Nanobody variants against a Marfavirus NifU N-terminal domain protein

The target was the NIF system FeS cluster assembly NifU N-terminal domain-containing protein from Marfavirus, possibly just one domain of it. The binder was a 125-residue nanobody (VHH).

Target sequence: MKTVEIQRHIIAHVQVEVSNGYTQDLMIEVRGSTIFFRSRGKCTECNTMAAKAHAGKAINAAVALIPEMCDYERNEIGRLVLGLI

Starting nanobody: DVQLVESGGGLVQPGGSLRLSCAASGRTSSSKPTGWFRQAPGKEREFVVAIIRNVYISDAVSLEGRFTISRDNAKNTVYLQINSLRPEDTAVYYCASKGTPSVSGIYSEDSYDYWGQGTLVTVSS

Here is the predicted structure of the unmutated complex.
Amino acid sequence: MKTVEIQRHIIAHVQVEVSNGYTQDLMIEVRGSTIFFRSRGKCTECNTMAAKAHAGKAINAAVALIPEMCDYERNEIGRLVLGLI
Amino acid sequence: DVQLVESGGGLVQPGGSLRLSCAASGRTSSSKPTGWFRQAPGKEREFVVAIIRNVYISDAVSLEGRFTISRDNAKNTVYLQINSLRPEDTAVYYCASKGTPSVSGIYSEDSYDYWGQGTLVTVSS
């Protein structure tokens, strides 16, 4: 009997406020031990174990894509990533 | 503390659309996750999608743009719009709510404290 297990991966779509009334889409994809961040056609990543040890790793990866992100949004990204992993 | 009632299920043809509703009463909050799960005949219940505040969380393998979650805070109702329906979407759809404002375990049914009764969606040609 052949058993096929499809590895689950999670995508969170976040609309990040970057200026007065404007938003930028950020996609966060957790796949295995890697977290991918995508915005504006670019991609960054960090390791899930690194993010668990220091949420700043995930925040820095997201800020690299959206440097306009305010501190509130940065902290919310960190909290979201920790909840997903 | 929270009561959830799903509605909107029914029989549809492939390619059709349905909007499911999850009306909540009691101590509700948009800061607490609301998720949709489904259980096809003979299968385990599986995560579909969830919403918390301005964040939409999905399983990319199963949801390639056909499922959209939304919320009407005035009505305390969460909606699941299902487009381009396929026979494999046939399932009982459940809404569920976590008792805490945490995304931890968002895709695991064990982390959800309140459940609706389910609404049946049948897709047949």

The site comprised a target strand from I10 to V16, the preceding loop residues R8 and H9, and a helical surface including E76, L80, G83 and L84. The nanobody's CDR2 began alongside the strand, paired through backbone hydrogen bonds, with CDR3 reaching I10, L80 and G83. Numbering is sequential along each chain and follows no antibody scheme.

All structures and outcomes here were computed predictions, and none came from the lab. Each variant was built on and compared with the parent sequence, meaning the best design up to that point. All changes were in the nanobody.

Variant 1. The predicted outcome of S to V at position 58, in CDR2, was essentially no change in target engagement. Serine and valine made the same backbone hydrogen bond with target I11, and the greasier side chain found no new contact. The parent sequence stayed.

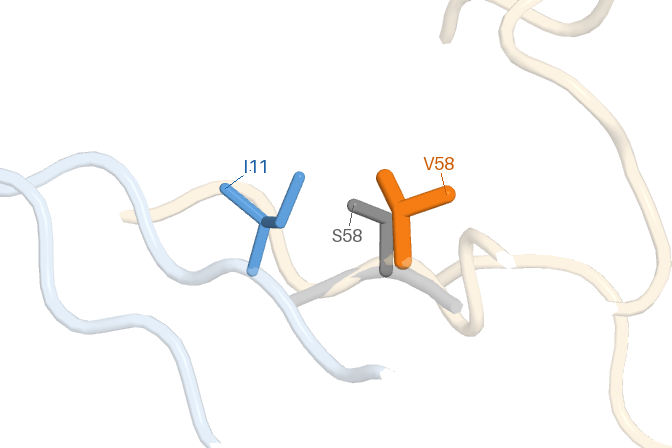
S to V at position 58 beside target I11, with the old side chain gray, the new one orange and target residues blue. In every panel, a dashed line is a polar contact in that particular model; the discussion ignores those that don't recur across predictions.

Variant 2. The binder with Y to T at position 56, in CDR2, was predicted to outbind the parent sequence by a wide margin. Tyrosine had rested against target H13 and paired with its backbone, whereas threonine kept only the backbone bond. Threonine's β-branched side chain favors an extended conformation, which may have served the strand pairing better than the ring did. T56 was carried forward.

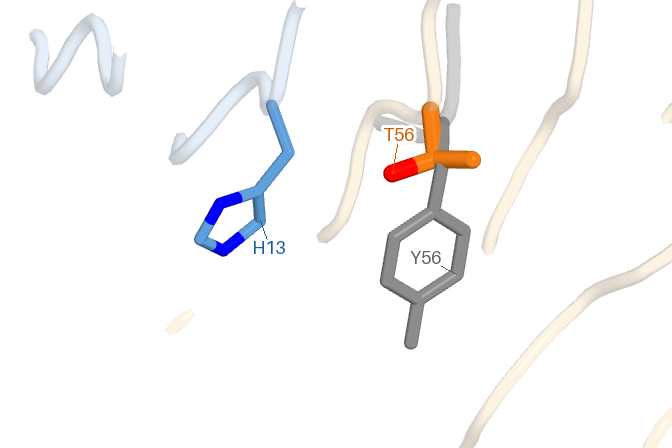
Y to T at position 56, with target H13.

Variant 3. With I to F at position 57, in CDR2, the variant was a weaker predicted binder than the parent sequence. Isoleucine had nestled against target A12 and L84, and phenylalanine reached I10 and L80 as well. However, nanobody Y107 lost its packing and hydrogen bond with L84, suggesting that the ring crowded this hydrophobic patch. I57 stayed.

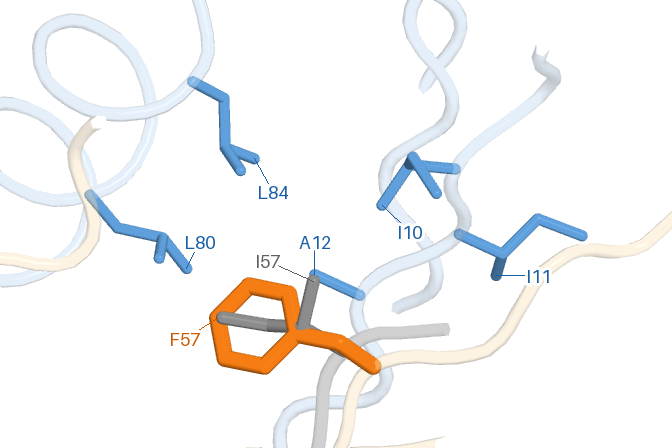
I to F at position 57, among target I10, I11, A12, L80 and L84.

Variant 4. Together, I to T at position 57 and S to N at position 104, in CDR3, sharply weakened predicted affinity. I57 had lain against target A12 and L84, while S104 only grazed G83. The variant could not be placed reliably on the target, so its contacts were unknown. A polar group in the hydrophobic patch was a plausible cause, but the changes were not separated. Neither was kept.

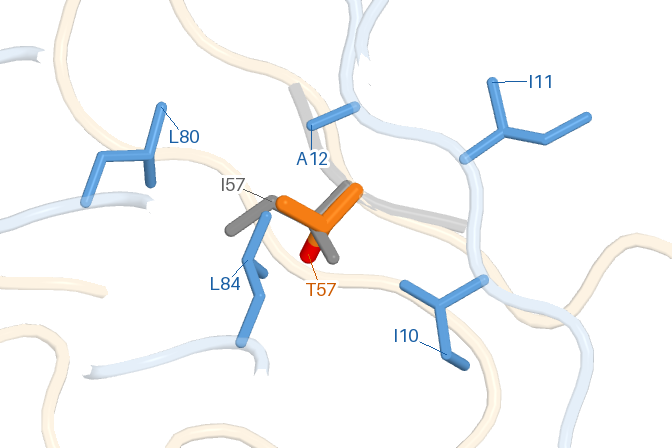
I to T at position 57, with target I10, I11, A12, L80 and L84.

Variant 5. D to S at position 59, in CDR2, yielded a binder expected to grip the target less firmly than the parent sequence. Aspartate had brushed target H9 and I10, and serine brushed only H9. Nanobody Y107 gained a hydrogen bond to R8 but gave up its packing and hydrogen bond with L84, possibly a poor trade. D59 stayed.

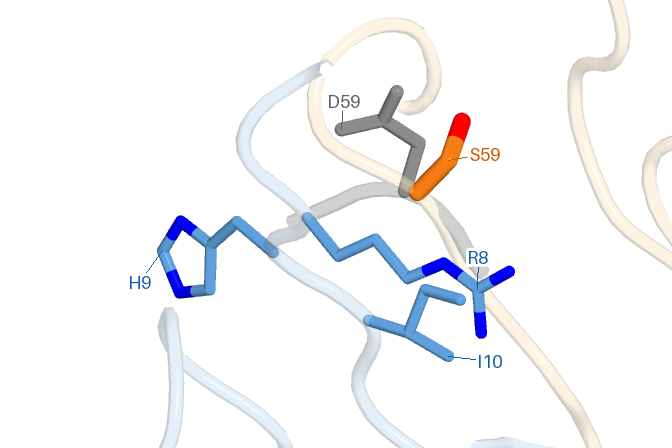
D to S at position 59, near target R8, H9 and I10.

Variant 6. For K in place of S at position 58, the modelled outcome was a loss of engagement. Lysine preserved the backbone bond with target I11 and added side-chain contact with it, so the contacts did not explain the decline. The change was dropped.

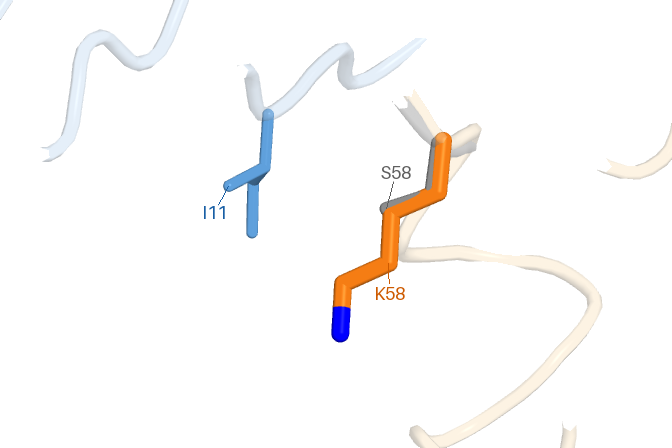
S to K at position 58, with target I11.

Variant 7. The binder with V to T at position 55, in CDR2, and Y to D at position 107, in CDR3, outperformed the parent sequence in predicted binding. Threonine, close to valine in shape, kept the contact with target V14 and L80. Y107 had leaned on R8, I10 and L84 and hydrogen-bonded to the L84 backbone, whereas aspartate formed a salt bridge with positively charged R8. That pairing may have helped, but neither change was tested alone. Both were carried forward.

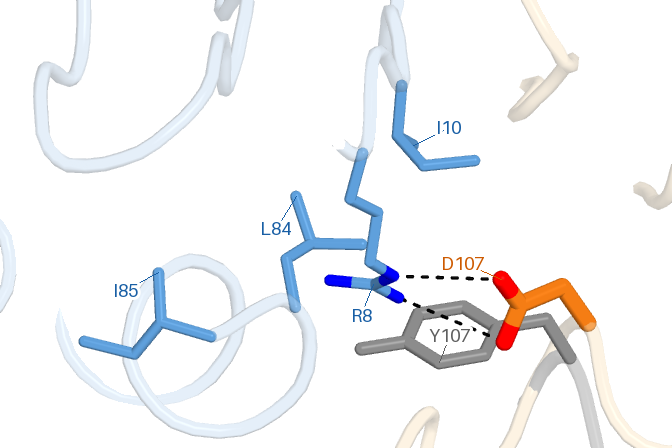
Y to D at position 107, with target R8, I10, L84 and I85.

Variant 8. With S to P at position 58, the variant was a far weaker predicted binder than the parent sequence. No dependable placement on the target emerged. Serine had paired with the backbone of target I11, and proline, which lacks an amide hydrogen and constrains the chain, probably disrupted the strand pairing. S58 stayed.

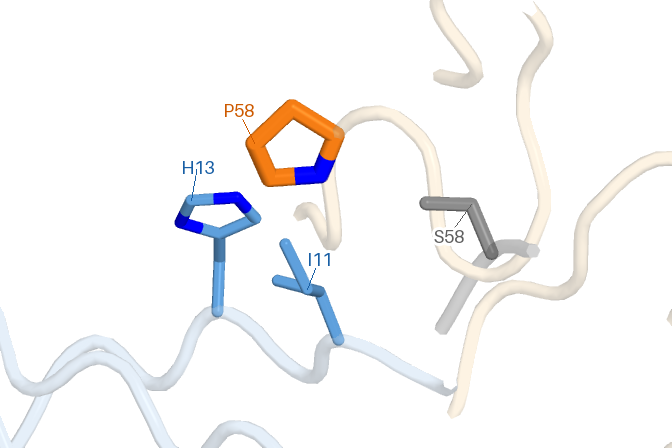
S to P at position 58, laid onto the parent sequence's pose, with target I11 and H13.

Variant 9. I to F at position 57, now in a parent sequence carrying T55 and D107, lowered predicted affinity. The ring again extended the contact from target A12 and L84 to I10 and L80. This time nanobody N54 lost a hydrogen bond to the Q15 backbone, and T55 lost contact with L80. In both backgrounds, the extra bulk seemed to come at the expense of other residues. I57 stayed.

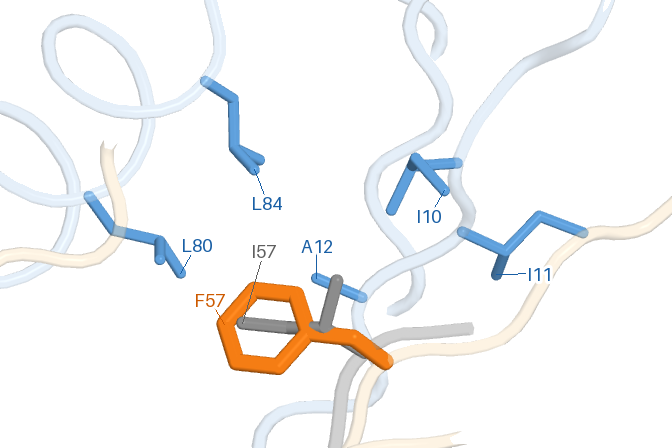
I to F at position 57 in the updated parent sequence, with target I10, I11, A12, L80 and L84.

Variant 10. V to E at position 103, in CDR3, gave a binder with a looser predicted grip than the parent sequence. Valine had sat against target L80 and G83. Glutamate retained L80 but brought its negative charge close to target E76, making repulsion a likely cost. V103 stayed.

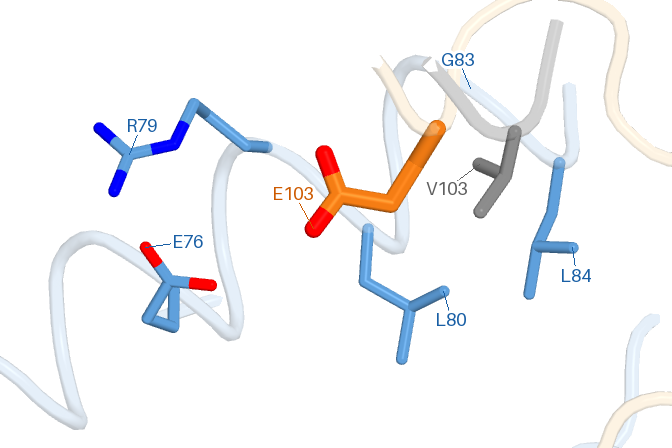
V to E at position 103, with target E76, R79, L80, G83 and L84.

Variant 11. The computed outcome of T to N at position 56 with G to H at position 105, in CDR3, was a large loss of engagement. Asparagine kept the backbone bond with target H13, and histidine, like glycine, only skimmed G83. The contacts offered no explanation. Asparagine's lower strand preference or the loss of a flexible glycine could have mattered. Both changes were dropped.

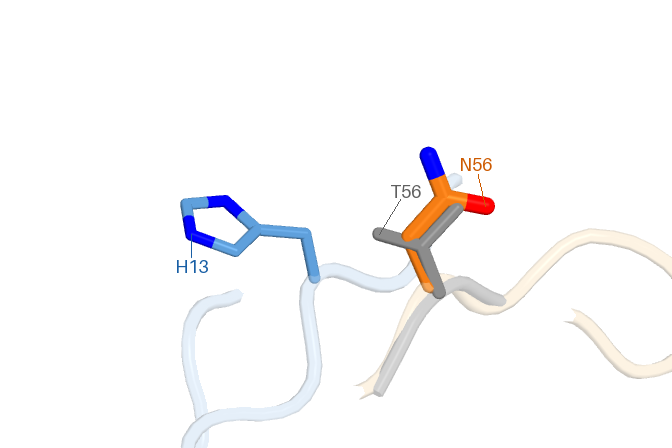
T to N at position 56, with target H13.

Variant 12. The binder with D to P at position 107 fell far short of the parent sequence in predicted binding. The salt bridge with target R8 gave way to glancing contact with R8 and G83. Elsewhere, nanobody R53 lost its salt bridge with E76, and V103 came off G83. Proline may have reshaped CDR3 as well as removing the charge. D107 stayed.

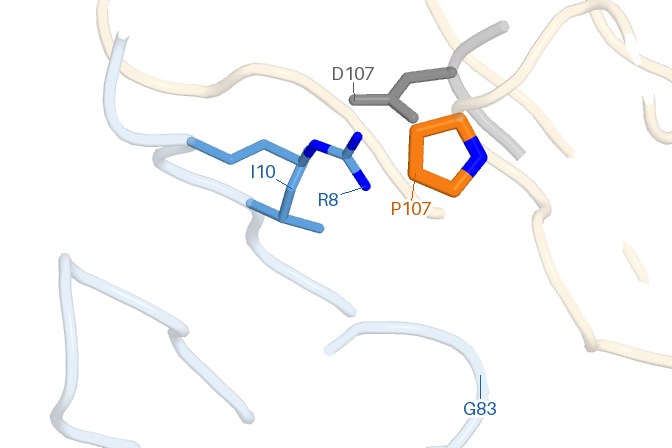
D to P at position 107, with target R8, I10 and G83.

Variant 13. With R to N at position 53, in CDR2, the variant was about level with the parent sequence in predicted binding. Arginine had formed a salt bridge with target E76, while asparagine made no consistent contact, and nanobody N54 lost its backbone pairing with Q15. The bridge therefore appeared dispensable, perhaps because surface charges are also well satisfied by water. The parent sequence stayed.

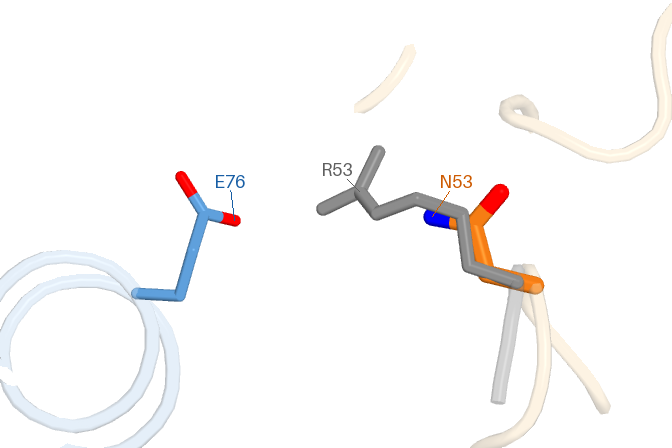
R to N at position 53, with target E76.

Variant 14. Combining I to V at position 57 with D to H at position 107 reduced predicted affinity. The shorter valine still touched target A12 and L84. Histidine lay against R8 and hydrogen-bonded to it in place of the salt bridge, and nanobody V103 lost contact with G83. Either thinner packing or the missing negative charge could have been responsible. Neither change was kept.

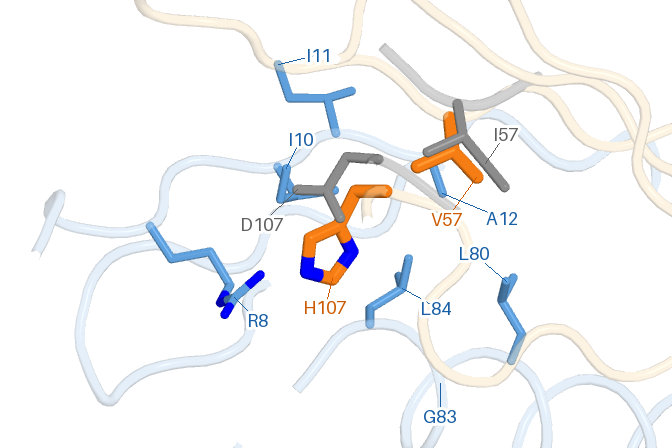
I to V at position 57 and D to H at position 107, with target R8, I10, A12, L80 and L84 among the residues drawn.

Variant 15. R to N at position 53 with T to L at position 55 yielded a binder expected to hold the target far less firmly than the parent sequence. The E76 salt bridge disappeared, while leucine touched target V14 and L80 as threonine had. Nanobody I57 gained contact with I10 and V103 with L84, but N54 lost its hydrogen bonding to Q15. Since N53 alone had made little difference, leucine was the likelier cause. Both changes were dropped.

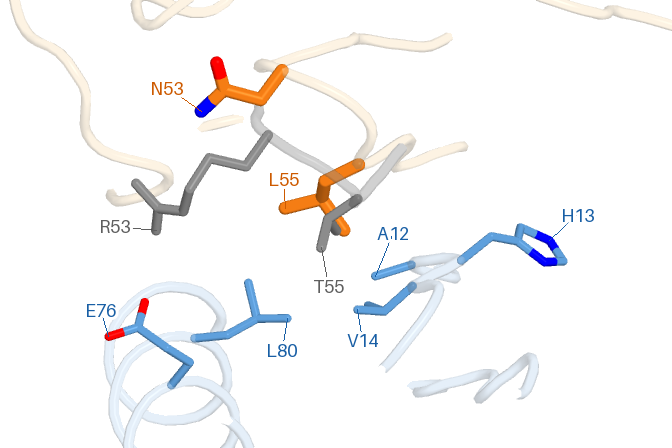
T to L at position 55 and R to N at position 53, with target A12, H13, V14, E76 and L80.

Variant 16. The predicted outcome of T to L at position 55 alone was a large loss of engagement. Contact with target V14 and L80 persisted, but nanobody R53 lost its E76 salt bridge and N54 its backbone pairing with Q15. Similar losses had been tolerated in variant 13, so they were unlikely to be the whole reason. Leucine, longer and not β-branched, probably fitted this spot poorly. T55 stayed.

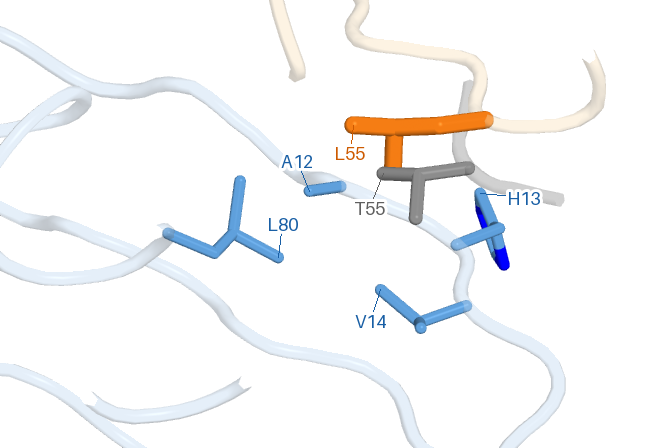
T to L at position 55, with target A12, H13, V14 and L80.

Variant 17. The binder with D to Y at position 59 was predicted to outbind the parent sequence. Where aspartate had only brushed target H9 and I10, tyrosine lay against R8 and I10. Nanobody V103 also gained contact with L84, although framework V61 lost contact with H9. The ring probably covered surface that aspartate and serine were too short to reach. Y59 was carried forward.

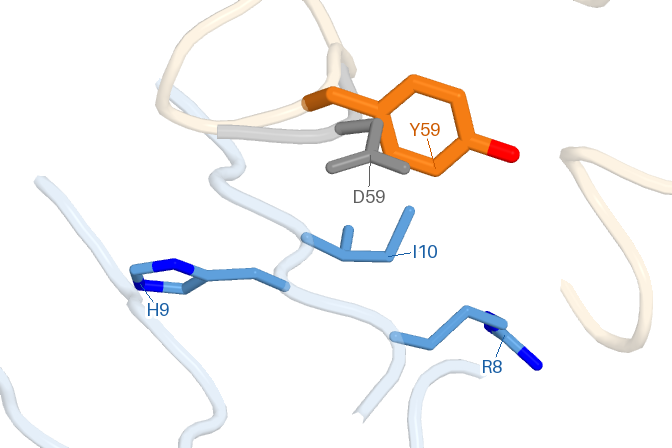
D to Y at position 59, with target R8, H9 and I10.

Variant 17 was the best design overall, carrying T55, T56, Y59 and D107. Its interface was modelled with confidence, and its predicted binding far exceeded that of the starting nanobody.

Final sequence: DVQLVESGGGLVQPGGSLRLSCAASGRTSSSKPTGWFRQAPGKEREFVVAIIRNTTISYAVSLEGRFTISRDNAKNTVYLQINSLRPEDTAVYYCASKGTPSVSGIDSEDSYDYWGQGTLVTVSS

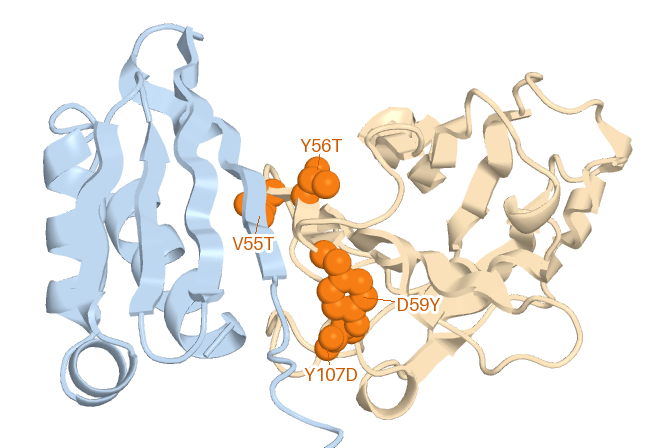
The final complex, with the target pale blue, the nanobody pale orange and side chains that differ from the start as orange spheres.

Overall, the predictions favored a binder that paired with the target strand, with nanobody N54, T56, S58 and A60 bonding to the backbone of Q15, H13, I11 and H9, respectively. Threonine was preferred at position 56, and position 58 accepted serine or valine. Facing the hydrophobic surface, the models favored compact β-branched side chains: threonine at 55 against V14 and L80, isoleucine at 57 against A12 and L84, and valine at 103 against L80, G83 and L84.

Near target R8 and I10, the predictions favored tyrosine at 59. Aspartate at 107 was also retained, though its benefit was never isolated and its R8 salt bridge was not among the final model's contacts. The bridge from R53 to E76 appeared optional. The predictions argued against leucine at 55, phenylalanine at 57, lysine at 58, serine at 59, proline at 58 or 107, and a negative charge at 103 next to target E76.